The binder covers a largely helical surface on its target, a DNA mimic protein DMP19 C-terminal domain-containing protein from Actinoplanes. Leucines, glycines and a tryptophan give this surface much of its character, with acidic and other polar side chains scattered among them. The binder is a 70-residue minibinder with three helices.

Target sequence: MNVIDAVWKRACGHQGGGVGDRHLSALLLVHGAMLNGGAGTAVVGFDPAELRAAVEACEYFGLNGLASLFREIPAAAASADDEERLNAAFQDMDPDGLMVPAAFEDRYAATPEDFDPVAKRRFGRGER

Starting binder: MKREDFTKKEFDDLQTKFLIVEFGSRILYKLPEDDGEDVDAGKAIEELNKILADEEKFQKIKKIFLEIIE

The two are predicted to dock like this:
Amino acid sequence: MNVIDAVWKRACGHQGGGVGDRHLSALLLVHGAMLNGGAGTAVVGFDPAELRAAVEACEYFGLNGLASLFREIPAAAASADDEERLNAAFQDMDPDGLMVPAAFEDRYAATPEDFDPVAKRRFGRGER
Amino acid sequence: MKREDFTKKEFDDLQTKFLIVEFGSRILYKLPEDDGEDVDAGKAIEELNKILADEEKFQKIKKIFLEIIE
């Protein structure tokens, strides 16, 4: 498993203390909710603090359109029209579901120091 | 569906589904497109969501997924 895959994997486990690791973990949760069930799922899936963290993570990864969409997720709680509008906007923005993996690789390449170091051997991360 | 209707376990399981789907997006992102046929990643994600909607299948996948990301 390469270093980039290892960083992605630990973010799914909420591990890693670097600013990049924390932003990635926050982004994966809310972006995954949009992929799984759209704005109606996302609005019930998170505390307000988790949604705010995902917005900040979008900005960190240069995904300003997605950040704007995530700011509006709470509107889906009270309006089916807003839910439909947000889902259509997400489908237009990320039709294949791959914008976050791509943005992560770009950011990691630009500022790898924002992420905790990764041991080169698979078993070197097993101290838990 | 209302947030206050979820137990902690149900809420954690919901978030685990989000991470499984996102892990799938990483795998799809890495697939080569060298055969002249594009992988339809959006359709693959839809099929994954159908699998995860089946509670028995989800619980099996969840167990494996958590072992992978430990």

The binder's first helix supplies most of the contacts, running from target G45 and F46 past L28 and G32 to P101 and E105. Its second helix meets target L35, N36 and the stretch from D96 to L98, while its C-terminal end reaches target K9 and C12.

All structures and outcomes here are computed predictions about the interface, not measurements. Each mutant is built from, and compared with, the best design so far.

## Mutant 1: R3->K/E22->H

Together, R3->K/E22->H give a large predicted loss. In the starting binder, R3 sits in the N-terminal loop and forms a salt bridge with target D47. E22, in the first helix, lies against target L28 and hydrogen bonds to H31 and the backbone of G32. The mutant cannot be placed reliably on the target, so its contacts are unknown, and this pair alone cannot show which change is responsible. Neither is kept.

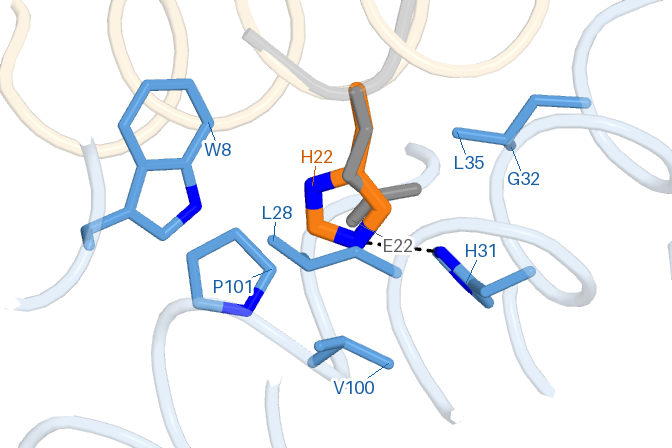
E22->H near target W8, L28, H31 and G32, with the old side chain in gray, the new one in orange and target residues in blue. The close-ups each come from a single predicted structure, whose polar contacts are dashed; only those that persist from model to model count as bonds in the text.

## Mutant 2: Y29->I

With Y29->I, computed binding stays about the same. The tyrosine, late in the binder's first helix, spans target L98, P101, A102 and E105. The shorter isoleucine reaches only L98 and P101, and binder A41 loses its contacts while small ones appear elsewhere. Covering the nonpolar leucine and proline may be most of this position's job. The tyrosine stays.

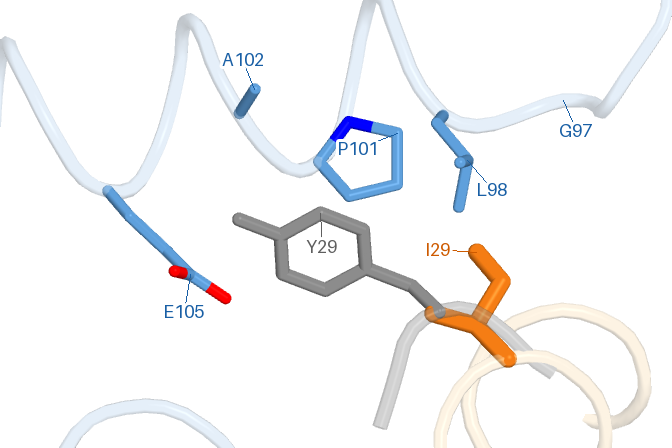
Y29->I beside target L98, P101, A102 and E105.

## Mutant 3: E22->K

Predicted binding is far weaker with E22->K alone. A longer, positive side chain replaces the glutamate that hydrogen bonds to target H31, and again no trustworthy bound arrangement emerges. Lysine plausibly fits badly beside target L28 and H31, through its length, its charge or both. This also makes position 22 a suspect in the first mutant. The starting binder remains the best design so far.

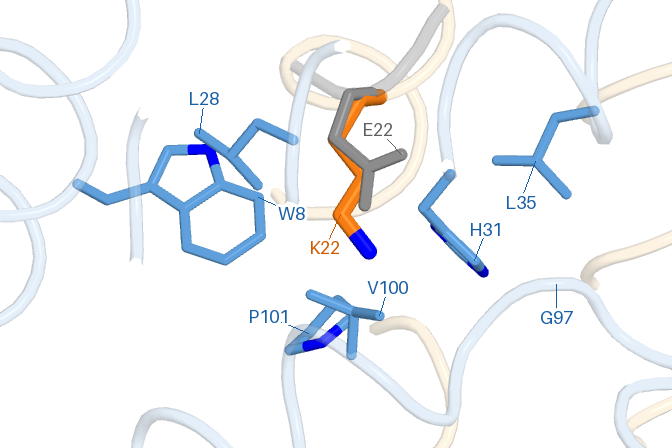
E22->K, overlaid on the earlier design's pose, among target W8, L28, H31 and L35.

## Mutant 4: F11->L

The change F11->L brings a predicted gain. Early in the first helix, the phenylalanine rests against target G45 and F46, whereas leucine only grazes V44. Binder R3 rearranges too, trading its salt bridge with target D47 and its hydrogen bond to the F46 backbone for hydrogen bonds to the backbones of V44 and G45. The smaller side chain may let this end of the binder settle more comfortably. L11 is carried forward.

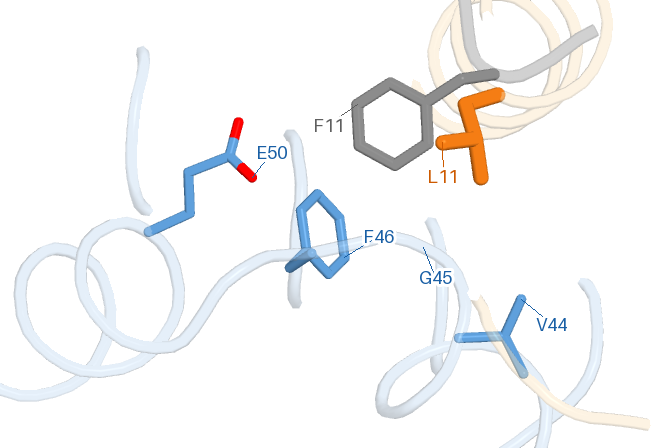
F11->L next to target V44, G45 and F46.

## Mutant 5: K30->F/N49->G

Computed binding goes down sharply with K30->F/N49->G. Binder K30 loses its salt bridge to target D5, and the phenylalanine only brushes target E105. In the second helix, N49 hydrogen bonds to the target's N36 side chain and the backbone of L35 and N36, bonds that glycine has no side chain to make. Binder Y29 also leaves target P101, A102 and E105. Either change could drive the loss, and both are dropped.

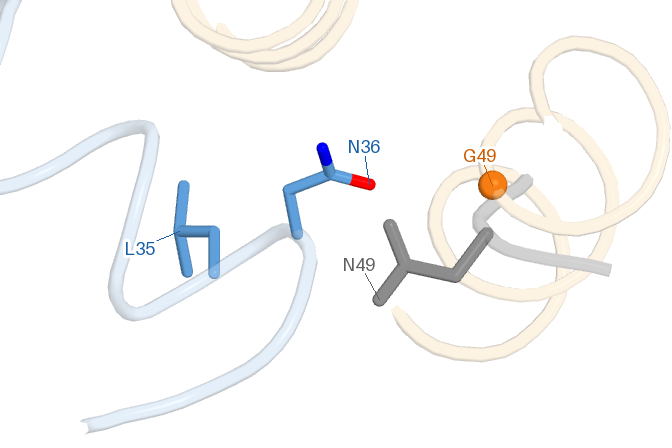
N49->G opposite target L35 and N36.

## Mutant 6: P32->K

The P32->K mutant is predicted to bind better. The proline, near the end of the first helix, has no lasting contact with the target. Lysine forms a salt bridge with target D96 and lies against L98, a natural use of its charged tip and hydrocarbon stem. Those contacts probably explain the gain, though removing a proline may also ease the helix. K32 joins L11 in the best design so far.

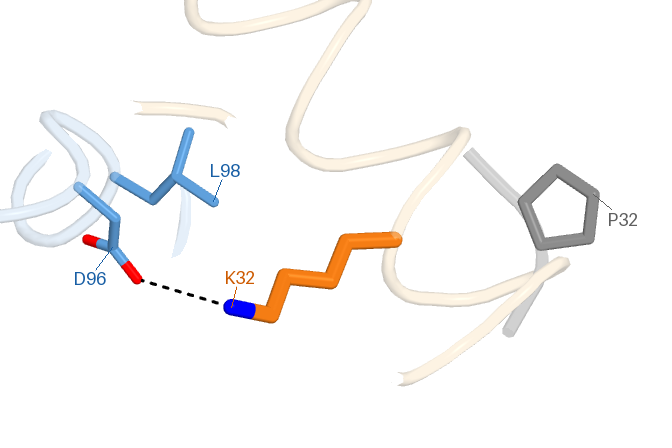
P32->K by target D96 and L98, with the old binder overlaid on the new pose.

## Mutant 7: E22->A/E33->Y

With E22->A/E33->Y, predicted binding is stronger. Binder A22 gives up the glutamate's hydrogen bonds to target H31 and G32, but still touches L28 and now bonds through its own backbone to target W8. At the end of the same helix, Y33 skims target L98, where E33 has no stable contact, and binder K32 slips off that leucine.

Alanine may avoid the cost of burying a charge in a fairly nonpolar spot, which would also fit the result with lysine. Neither change is tested alone, however, so the credit belongs to the pair. Both are carried forward.

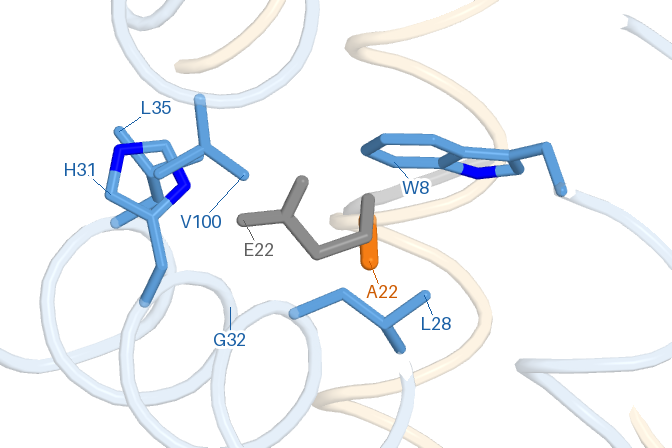
E22->A among target W8, L28, H31 and G32.

## Mutant 8: E70->Y

There is no real predicted gain or loss from E70->Y. The binder's last residue goes from a glancing contact with target Q15 to laying a ring against target G13. Chain ends are often mobile, which may be why the added packing counts for so little. The change is not kept.

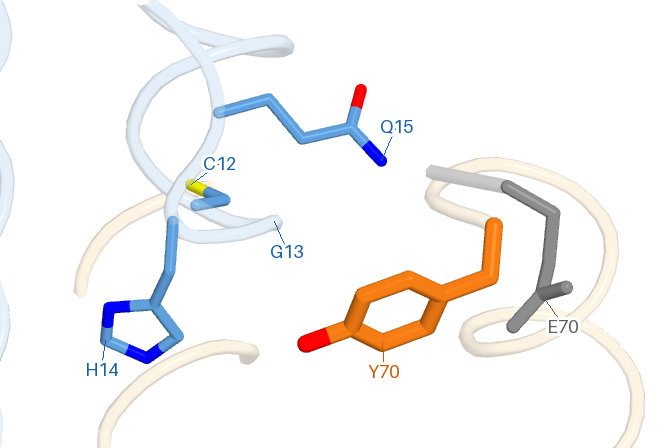
E70->Y alongside target C12, G13, H14 and Q15.

## Mutant 9: F18->Y

Predicted binding holds steady with F18->Y. Binder F18, midway along the first helix, nestles among target L29, G32, A33, N36, T41, G45 and F46. Tyrosine preserves all of this and adds hydrogen bonds to the side chain and backbone of T41. A hydroxyl must shed water to enter such a site, so the new bonds may only repay that cost. F18 stays.

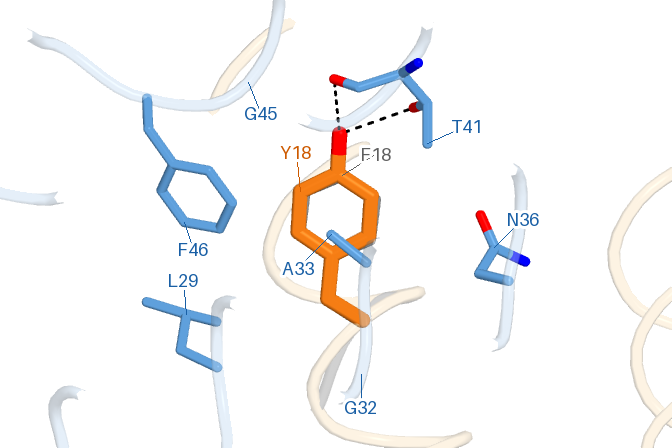
F18->Y surrounded by target L29, G32, A33, N36, T41, G45 and F46.

## Mutant 10: Y29->F

The Y29->F mutant is predicted to bind about as well as the best design so far. Without its hydroxyl, the ring still covers target L98, P101, A102 and E105. Taken with the earlier isoleucine, this suggests that the position needs nonpolar bulk more than any particular side chain. Y29 is retained.

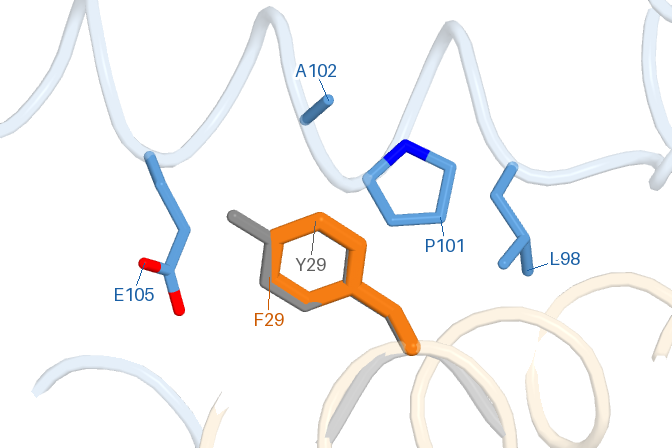
Y29->F facing target L98, P101, A102 and E105.

## Mutant 11: E46->K

Reversing a charge with E46->K leaves computed binding essentially unchanged. This position lies in the binder's second helix, and neither glutamate nor lysine makes a consistent contact with the target from there. The target's acidic groups seem to offer little to a positive charge that does not reach them. The design keeps E46.

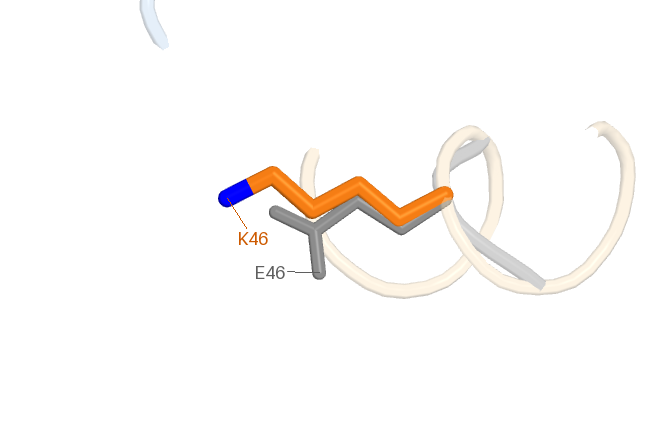
E46->K on the binder, with no target residue near enough to be drawn.

## Mutant 12: L19->E

After L19->E, predicted binding is much the same. The leucine, in the first helix, touches target C12 and L29. Glutamate keeps the L29 contact and hydrogen bonds to target H14, while binder F23 picks up C12. Meanwhile binder Q15 loses its hold on target F46 and E50. These gains and losses may roughly cancel, and L19 remains.

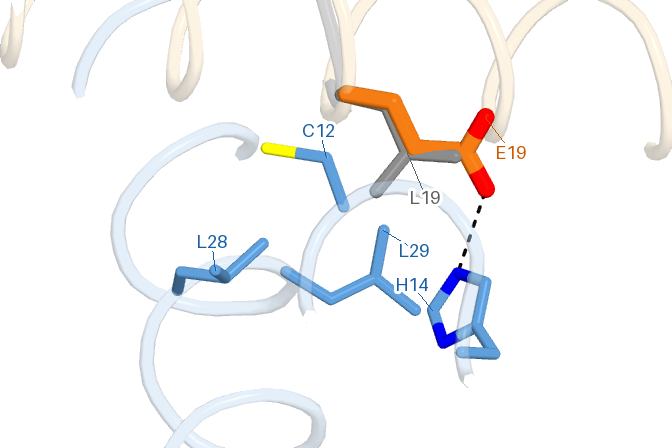
L19->E near target C12, H14, L28 and L29.

## Mutant 13: K30->H

Computed binding hardly moves with K30->H. The lysine's salt bridge to target D5 disappears, and histidine makes only faint contact with target N2 and D5. That bridge therefore looks dispensable. It hints that the large loss with K30->F/N49->G owes more to removing N49, or to phenylalanine itself, although the background design differs. K30 stays.

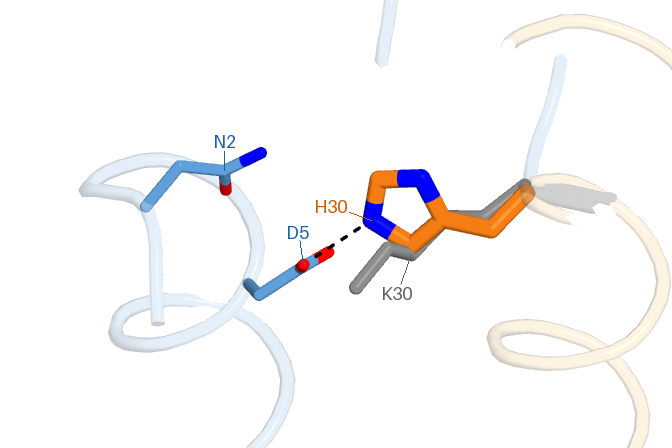
K30->H beside target N2 and D5.

## Mutant 14: Q15->D

The binder change Q15->D makes little difference to predicted binding. From the first helix, glutamine rests on target L29 and F46 and hydrogen bonds to E50 and the backbone of G45. The shorter aspartate loses those bonds and scarcely reaches the surface. The contacts do not explain why this costs so little. The glutamine is kept.

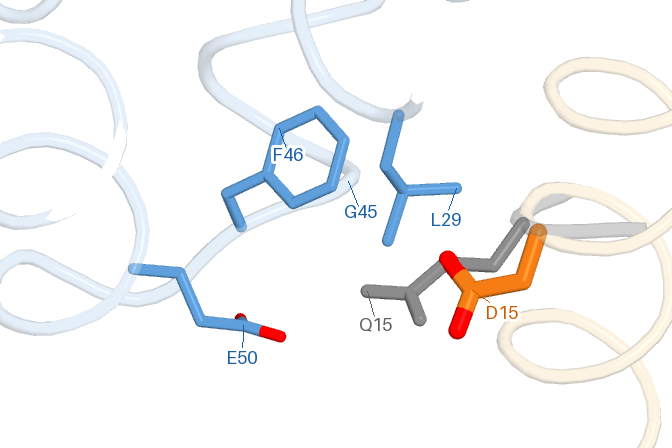
Binder Q15->D opposite target L29, G45, F46 and E50.

## Mutant 15: R26->A/I69->V

Combining R26->A/I69->V leaves predicted binding about level. Binder R26, in the first helix, forms salt bridges with target D5 and E105 and leans on W8, and alanine keeps only the W8 contact. In the third helix, V69 touches target G13 as well as C12, and binder Y29 gains a hydrogen bond to target E105. The bridges may be worth little, or the new contacts may compensate. Neither change is adopted.

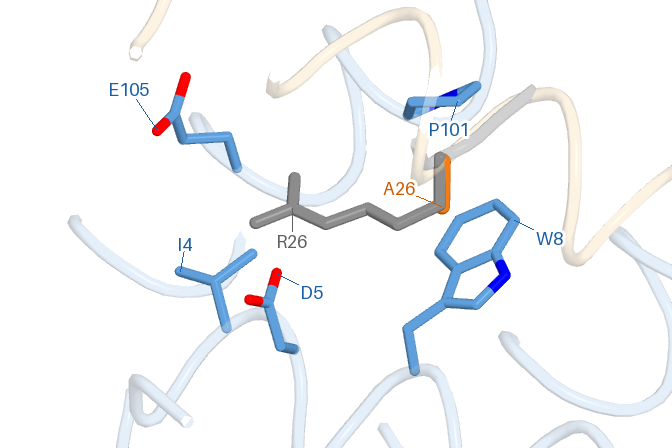
R26->A near target D5, W8 and E105.

## Mutant 16: R26->F

With R26->F, the design is predicted to bind about equally well. The ring exchanges arginine's salt bridges for broad packing against target I4, D5, W8, P101 and F104. Binder Y29 again bonds to target E105, while binder A22 loses its backbone bond to target W8. Arginine, alanine and phenylalanine all touch W8, and the position seems tolerant beyond that. R26 remains.

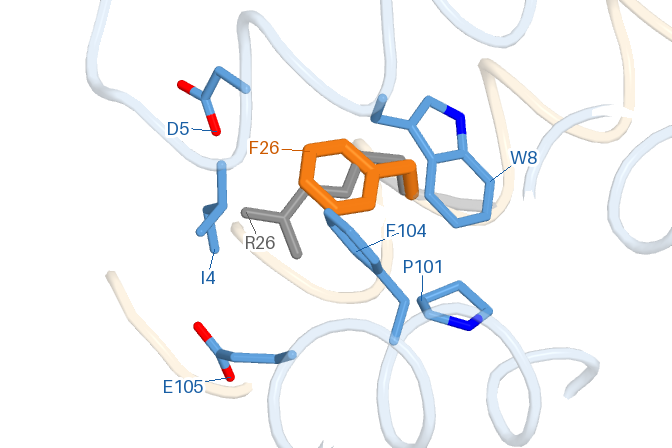
R26->F among target I4, D5, W8, P101, F104 and E105.

## Mutant 17: S25->A/E56->K

The pair S25->A/E56->K produces no clear shift in computed binding. Serine and alanine at position 25 of the first helix both sit lightly against target L35, G97, L98 and P101, so the hydroxyl appears to add little. Binder position 56, in the third helix, has no persistent target contact with either charge. Both changes are set aside.

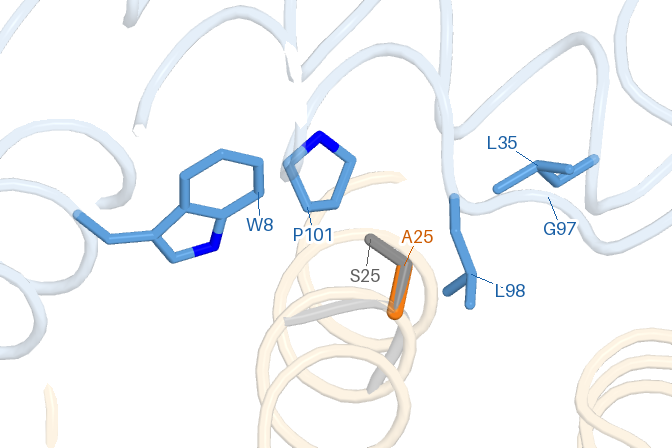
S25->A near target W8, L35, G97, L98 and P101.

## The best design overall

The best design is mutant 7, which carries F11->L/E22->A/P32->K/E33->Y relative to the start. It is predicted to bind far better than the starting binder, and its interface is modelled with confidence.

Final sequence: MKREDFTKKELDDLQTKFLIVAFGSRILYKLKYDDGEDVDAGKAIEELNKILADEEKFQKIKKIFLEIIE

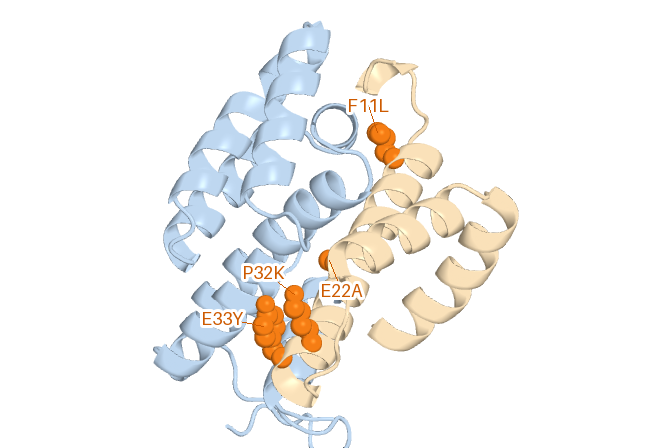
The whole final complex, with the target in pale blue, the binder in pale orange and the side chains that differ from the start as orange spheres.

## What this target wants from a binder

The predictions favor a long helix with a mostly nonpolar middle. An aromatic ring at binder position 18, phenylalanine or tyrosine, fills the site between target G32, T41 and F46. A sizeable hydrophobic side chain at position 29 covers target L98 and P101. Between them, position 22 appears the most sensitive: alanine, paired with tyrosine at 33, gives the best predicted result, and glutamate is tolerated.

Toward the ends of that helix, the predictions prefer leucine to phenylalanine at position 11, beside target V44, and lysine to proline at 32, within reach of target D96. In the second helix, N49 looks worth preserving for its hydrogen bonds to target L35 and N36, though it is never changed alone.

The changes to avoid, as modelled, are lysine at binder position 22, probably histidine there too, and the combination K30->F/N49->G. Binder positions 15, 19, 25, 26, 46, 56, 69 and 70 accept the substitutions tried with little predicted effect. An extra hydrogen bond or a wider patch of packing does not reliably raise computed binding on this surface, so each new contact has to be weighed against what it displaces.